Target, a DUF4435 domain-containing protein from Campylobacter: MVIFVEGLNDEEFLKGYLDYLSTRFKKTINFKIIEVGRNKKLKSNKDIKKYKNDIREVEKVKIIFDADNDLEAARENIKEQLGDELFDKCEIFLIPNNKDRGNLETLIENIAKEECVLKCFDHYTECLKTLQEKNQNIKLPAKKSKVYAYNHSFGYKNGNENYIIDNRYFNLESEYLNPLKEFLLK

Starting design, a 67-residue helical minibinder: VTPEEEEEFVDLMLALQGLFRKYGSESYSDARKRVFNLMKTDPEAFRREMRRLKRLLKEYQELDRKQ

The predicted pose of the binder on its target:
């Protein structure tokens, strides 16, 4: 199967999760991941339209994008880009669980085992909010910064390690992952 | 191989997943697939790989502790 994702962080997470599923369930899962978001200057990494020919040529296509603030808008955007025929061919999953608003970082935070480490980051962020009231040059952390800080706390400090999934520090058996698991295994 | 050896393989590979990315010289996915195939085709080679992977786990855990 071919899986289209927004970016390299999604690809890194999904490779790790598919390896876990393959190991846990003693299966071979054949997949190819294509990231569509290569342009760092765009606000959205959901430009699937340029992959229409690739989608026509492949028997099984999955699209895994962030739900963000509106799942139905995200789904309709994919439909507008692909047209009805190709859209009906594709299986679509909106992160975190095909139901709630959010993104990859939402999903990762819900499966982290060391919640106290995430709370330390939350305290840092609250401290910055207080300082920002007096100095507007202080910016709040990006949504990815919390995930980076979590992995850095366990020795994953290089940029290519920020989304490595280590079973010691992430609950990959969490029921929170069941919608994604079922989607990937169908 | 026995069901107990299969579960030991699963437990070992799950324990190695992050450590292979951090310290390993080979792909986790490739190592997993190769050793899983040996379980079916060459049980003695499988058992040799299990001993090697257990040694690597201890080495990687020690490297991780020193950080």
């Amino acid at each position: 199967m071919v899986i289209f994702v927004e970016g390299l962080n999604d690809e890194e997470f999904l490779k790790g999760y598919l390896d876990y599923l393959s190991t846990r369930f003693k299966k071979t899962i054949n997949f190819k991941i294509i990231e569509v978001g290569r342009n760092k200057k765009l606000k959205s990494n959901k430009d699937i339209k340029k992959y229409k020919n690739d989608i026509r040529e492949v028997e099984k296509v999955k699209i895994i994008f962030d739900a963000d603030n509106d799942l139905e808008a995200a789904r309709e955007n994919i439909k507008e880009q692909l047209g009805d025929e190709l859209f009906d061919k594709c299986e679509i999953f909106l992160i975190p669980n095909n139901k709630d608003r959010g993104n990859l970082e939402t999903l990762i935070e819900n499966i982290a085992k060391e919640e106290c480490v995430l709370k330390c980051f939350d305290h840092y962020t609250e401290c910055l909010k207080t300082l920002q009231e007096k100095n507007q040059n202080i910016k709040l952390p990006a949504k990815k910064s919390k995930v980076y800080a979590y992995n850095h706390s366990f020795g994953y400090k290089n940029g290519n390690e920020n989304y490595i999934i280590d079973n010691r520090y992430f609950n990959l058996e969490s029921e929170y992952l069941n919608p994604l698991k079922e989607f990937l295994l169908k | 191989v026995t069901p107990e050896e299969e579960e030991e393989f699963v437990d070992l590979m799950l324990a190695l997943q992050g450590l292979f990315r951090k310290y390993g010289s080979e792909s986790y996915s490739d190592a997993r697939k190769r050793v899983f195939n040996l379980m079916k085709t060459d049980p003695e080679a499988f058992r040799r790989e299990m001993r090697r992977l257990k040694r690597l786990l201890k080495e990687y855990q020690e490297l991780d502790r020193k950080q």

The site comprises a helical stretch of the target from Glu12 to Arg24, the following segment from Lys26 to Asn30, and a mostly loop region that includes Phe154 to Tyr156 and Ile164 to Tyr169. All structures and outcomes here are computed, and none has been measured. Replacements always refer to the binder, and each variant is made from the running best.

The p.Gln17His variant, set against the starting design, is a stronger predicted binder. In the binder's first helix, Gln17 hydrogen-bonds to the backbone of target Gly16. Histidine keeps that bond, adds another to the backbone of target Ile165, and packs against target Gly16, Tyr20 and Asn167. The ring seems to tie the two parts of the site together, outweighing contacts lost by binder Ser29 and Phe36. The replacement is carried forward.

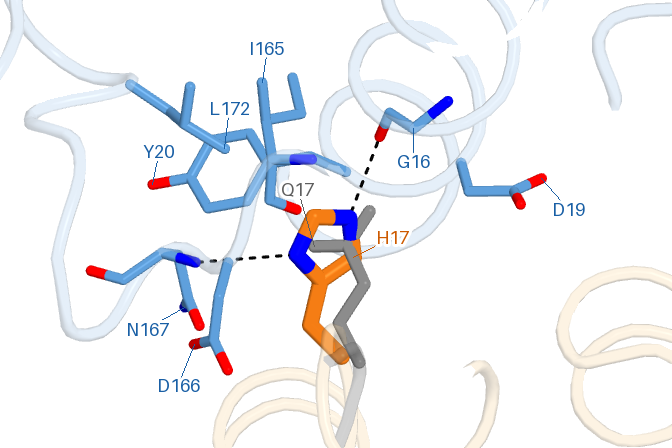
p.Gln17His near target Gly16, Tyr20, Ile165 and Asn167, with the old side chain gray, the new one orange and target residues blue. Only one of the repeated predictions is pictured each time, with dashes for its possible hydrogen bonds; the text follows the consensus of the predictions, so the two can differ.

For p.Val10Phe + p.Leu19Tyr, the predicted call is better. Both first-helix positions keep their partners: Phe10 lies against target Thr23 and Lys26, and Tyr19 against target Arg168. Binder Leu14 also reaches target Arg24, while binder Glu6 loses hold of target Lys26. Aromatic rings may cover long lysine and arginine side chains more fully, but the two contributions cannot be separated. Both replacements join the running best.

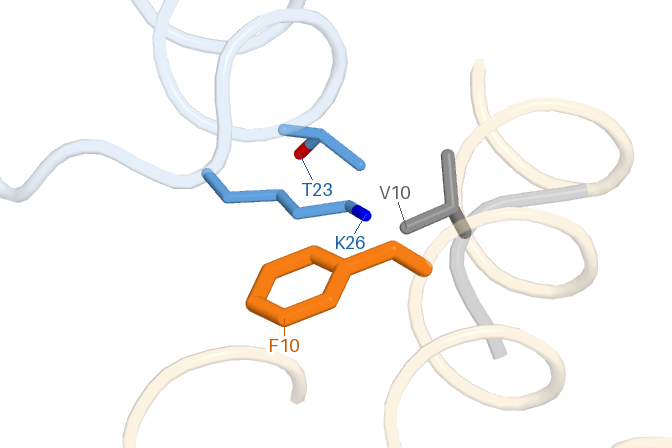
p.Val10Phe with target Thr23 and Lys26.

The model says p.Asp64Glu greatly weakens the interface. Asp64, in the binder's third helix, forms a salt bridge with target Arg168. Glutamate has the same charge, yet the complex can no longer be placed reliably. Its extra methylene may put the carboxylate out of position, so Asp64 stays.

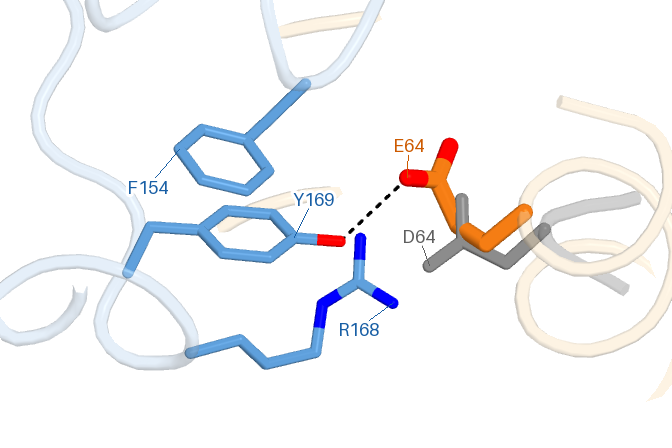
p.Asp64Glu with target Phe154, Arg168 and Tyr169.

p.Glu26Arg leaves the design a weaker predicted binder and is dropped. Neither residue at this binder loop position touches the target consistently, so the contacts do not explain the loss.

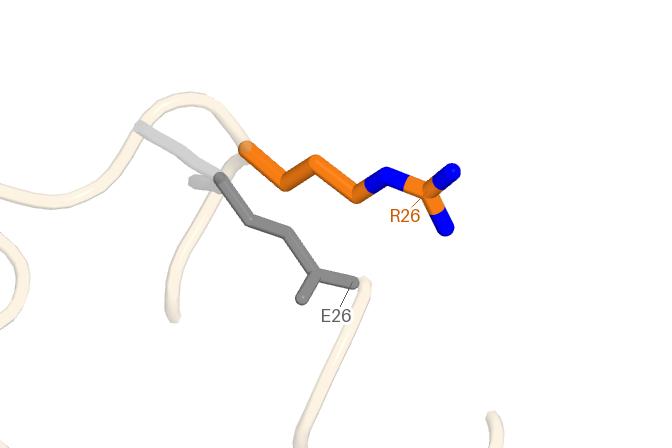
p.Glu26Arg, with no target residue close enough to draw.

The flag on p.Glu7Leu is a large predicted loss of affinity. Glu7, early in the binder's first helix, makes a salt bridge with target Lys26, which leucine only grazes. The lysine appears to need an opposite charge here, and Glu7 is retained.

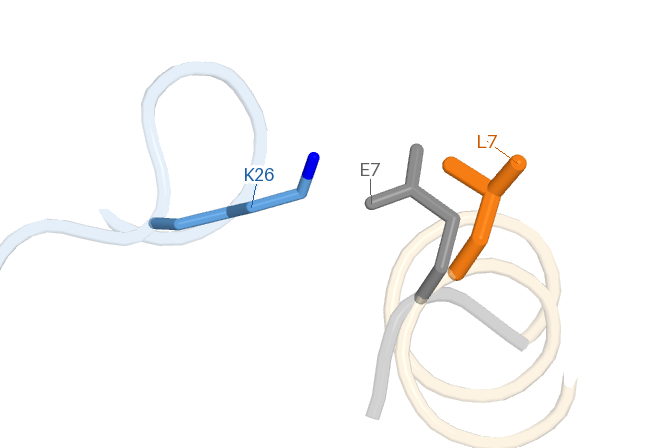
p.Glu7Leu with target Lys26.

With p.Arg21Gln, the binder is expected to bind less tightly. Arg21, in the first helix, pairs with target Glu12 and rests on target Ile164. Glutamine keeps the packing and finds a hydrogen bond to the backbone of target Ile165, but cannot form the salt bridge. That is apparently a poor trade, and Arg21 stays.

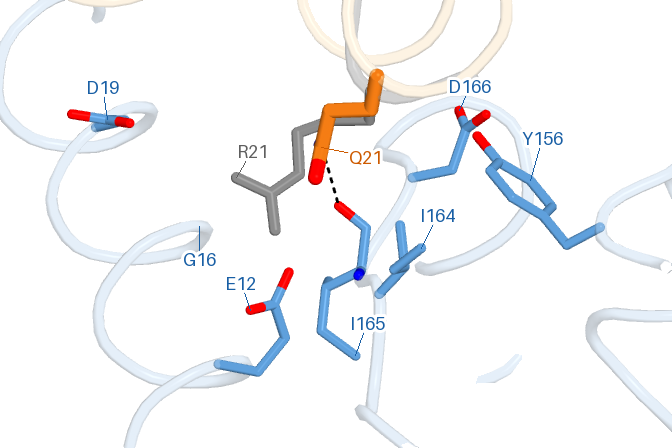
p.Arg21Gln with target Glu12, Asp19, Ile164 and Ile165.

The p.Leu14Trp + p.Tyr28His variant, set against the running best, is a much weaker predicted binder. Binder Leu14 sits against target Tyr20, Thr23 and Arg24, while Tyr28, in the second helix, lies on target Asp19 and hydrogen-bonds to target Thr23. The variant has no dependable binding position. Tryptophan may be too bulky or histidine too short, and either could be responsible. Neither is kept.

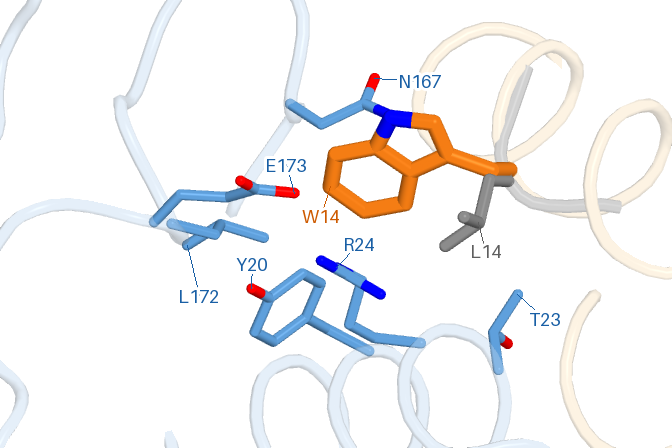
p.Leu14Trp with target Tyr20, Thr23, Arg24 and Asn167.

For p.Tyr19Glu + p.Ser29Glu, the predicted call is far worse. Binder Glu19 gains a salt bridge with target Arg168, but Glu29 brings a negative charge close to target Asp19, which the serine hardly touches. Binder Gly18 also loses its backbone hydrogen bond to target Asn167. Repulsion may be the cause, as may removal of the tyrosine ring. The pair is discarded despite its new salt bridge.

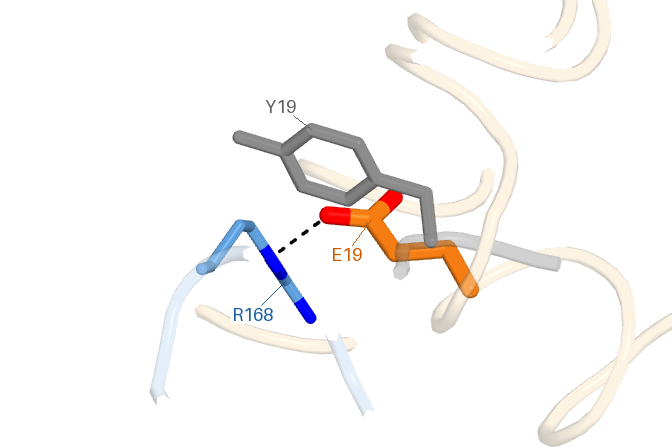
p.Tyr19Glu with target Arg168.

The model says p.Phe10Pro severely weakens the interface. Binder Phe10 covers target Thr23 and Lys26, and with proline no convincing complex emerges. Proline removes the ring and lacks the backbone NH that a helix needs, so both packing and helix shape probably suffer. Phe10 stays.

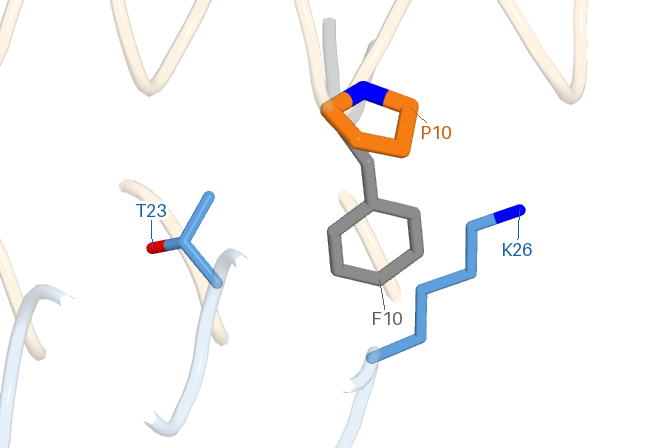
p.Phe10Pro with target Thr23 and Lys26.

p.Arg32Tyr makes the design a stronger predicted binder. In the second helix, Arg32 hydrogen-bonds to target Thr23 and the backbone of target Asp19. Tyrosine instead bonds to the backbone of target Ser22 and Lys27, and packs against both of them and Thr23. Binder Phe36 regains target Lys26, although Leu14 lets go of target Arg24. A neutral ring with a polar tip plausibly suits this lysine-rich end of the target helix better than another positive charge. This variant becomes the running best.

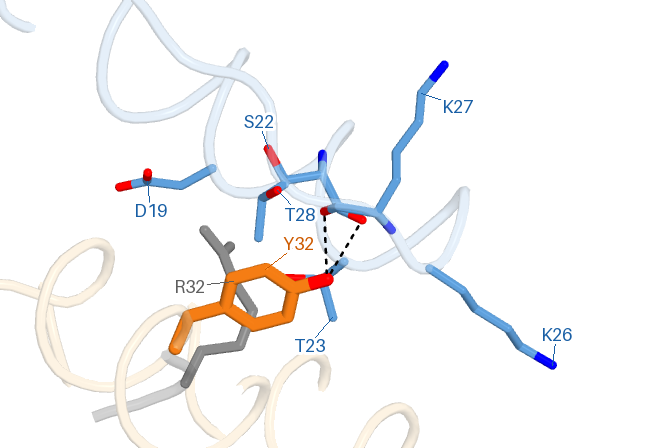
p.Arg32Tyr with target Asp19, Ser22, Thr23 and Lys27.

The flag on p.Tyr28Ser is a large predicted drop in affinity. Binder Tyr28 packs on target Asp19 and hydrogen-bonds to target Thr23, whereas the serine variant finds no reliable placement. Serine has a hydroxyl too, but presumably lacks the reach and surface that the ring provides. It is not adopted.

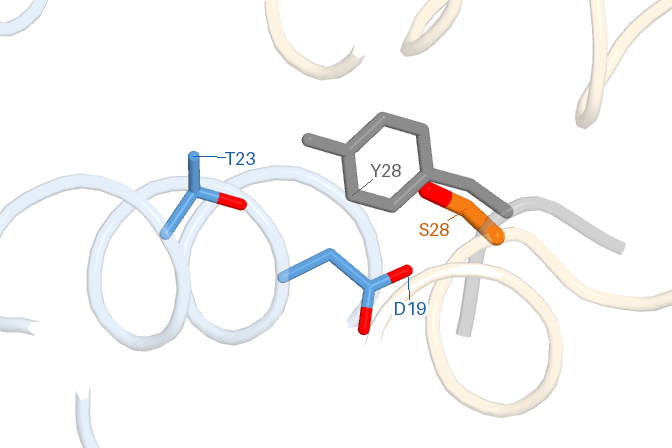
p.Tyr28Ser with target Asp19 and Thr23.

With p.Tyr28Trp, the binder is expected to bind less tightly. Tryptophan packs against target Asp19 and Thr23 but loses the hydrogen bond to the threonine. Binder His17 also shifts from target Gly16 and Tyr20 toward Asp19, and binder Leu14 loses its backbone bond to target Asn167. Taken with the serine result, this suggests that the position needs both ring and hydroxyl. Tyr28 stays.

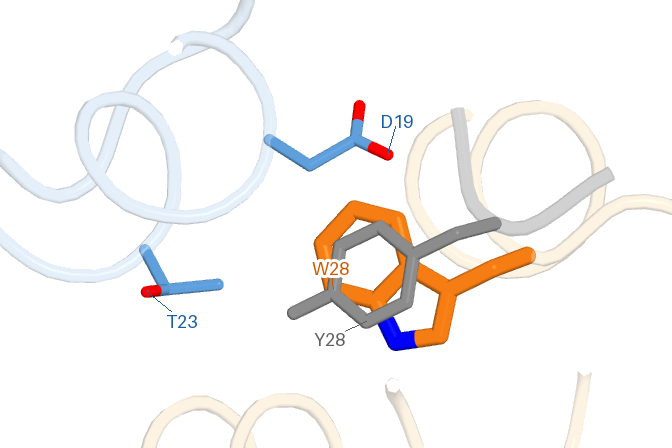
p.Tyr28Trp with target Asp19 and Thr23.

The p.Phe10Glu + p.Lys22Pro variant, set against the running best, is a far weaker predicted binder. Binder Phe10 rests on target Lys26, and binder Lys22 hydrogen-bonds to the backbone of target Phe154 while lying along Gly155 and Tyr156. The variant cannot be positioned with confidence. Losing the ring, losing the lysine contacts or putting proline in the first helix could each explain this, and the pair is dropped.

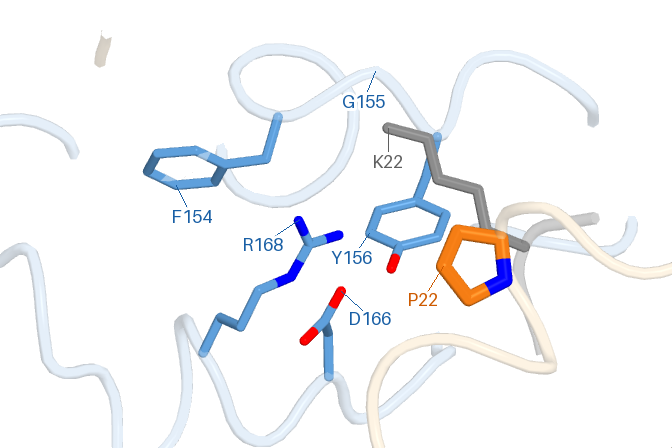
p.Lys22Pro with target Phe154, Gly155, Tyr156 and Arg168.

For p.Phe10Glu + p.Tyr32His, the predicted call is far worse. Both rings lie at the end of the target helix, Phe10 on target Lys26 and Tyr32 on target Ser22, Thr23 and Lys27, and again no trustworthy complex results. Glu10 is common to this variant and the previous one, which makes it suspect, but it is never tested alone. Histidine may also be too short for the tyrosine's backbone bonds. Neither is kept.

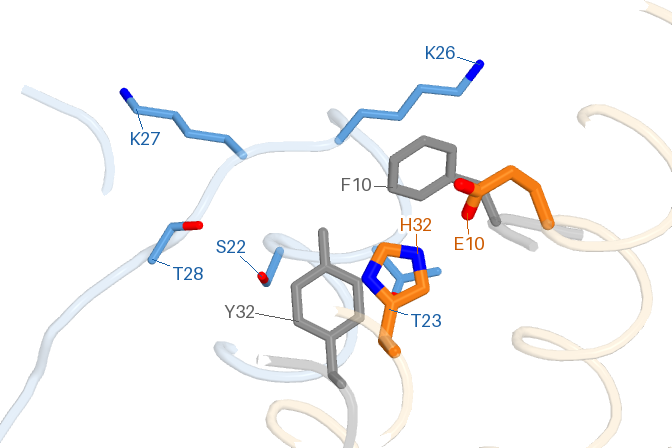
p.Phe10Glu + p.Tyr32His with target Ser22, Thr23, Lys26 and Lys27.

The model says p.Leu14His weakens the interface. Like leucine, histidine packs against target Tyr20 and Thr23 and keeps the backbone hydrogen bond to target Asn167. Further away, binder Arg21 loses a salt bridge with target Asp19. The local contacts explain little, though a polar ring may suit this spot less well than a hydrocarbon side chain. Leu14 stays.

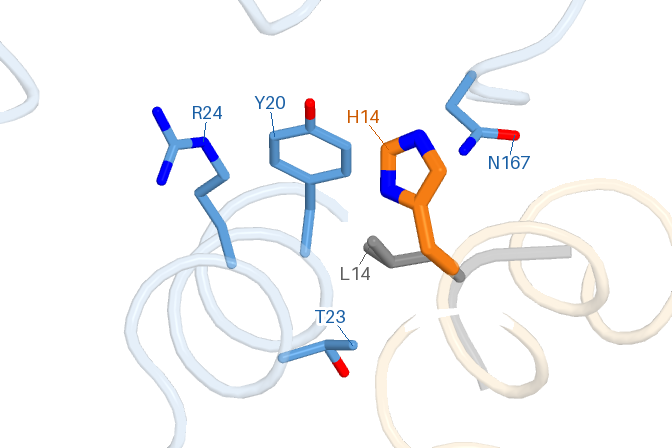
p.Leu14His with target Tyr20, Thr23, Arg24 and Asn167.

p.Leu14Ile leaves the design about equally good in predicted binding. Isoleucine reproduces the packing on target Tyr20 and Thr23 and the backbone bond to target Asn167. Size and nonpolar character seem to matter more here than where the side chain branches. The running best is unchanged.

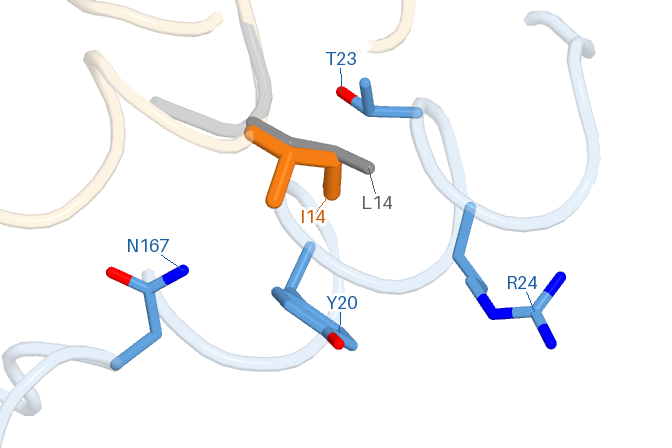
p.Leu14Ile with target Tyr20, Thr23, Arg24 and Asn167.

The best design overall carries p.Val10Phe + p.Gln17His + p.Leu19Tyr + p.Arg32Tyr. It is predicted to bind far better than the starting design, and its interface is modelled with confidence.

Final design: VTPEEEEEFFDLMLALHGYFRKYGSESYSDAYKRVFNLMKTDPEAFRREMRRLKRLLKEYQELDRKQ

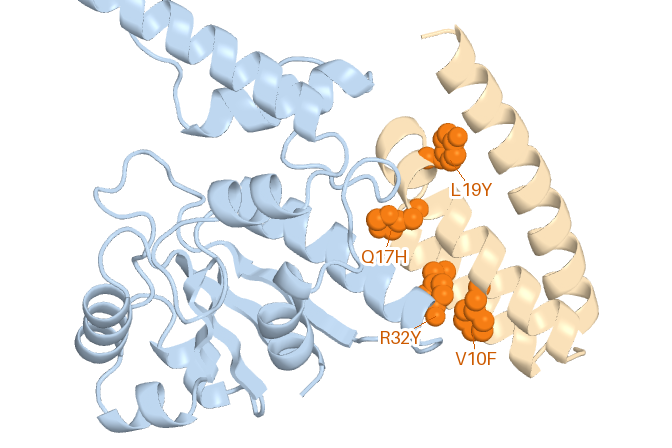
The final complex, with the target pale blue, the binder pale orange and side chains that differ from the start as orange spheres.

Against this target, the predictions favor rings that combine packing with hydrogen bonds: binder His17 among target Gly16, Tyr20 and Asn167, Tyr28 across target Asp19 and Thr23, and Tyr32 where the target helix ends. Binder position 14 does best with leucine or isoleucine against target Tyr20 and Thr23. Binder Phe10 on target Lys26 and Tyr19 on target Arg168 are favored as a pair.

The predictions also favor keeping the charged anchors: binder Glu7 with target Lys26, Arg21 with target Glu12 and Asp19, and Asp64, at exactly that length, with target Arg168. They argue against neutral residues at binder positions 7 and 21, proline at 10, histidine at 14, arginine at 26, and serine or tryptophan at 28. Glutamate at 10, 19 or 29, tryptophan at 14, proline at 22 and histidine at 28 or 32 also call for caution, although each fares badly only in a paired replacement and is never tried alone.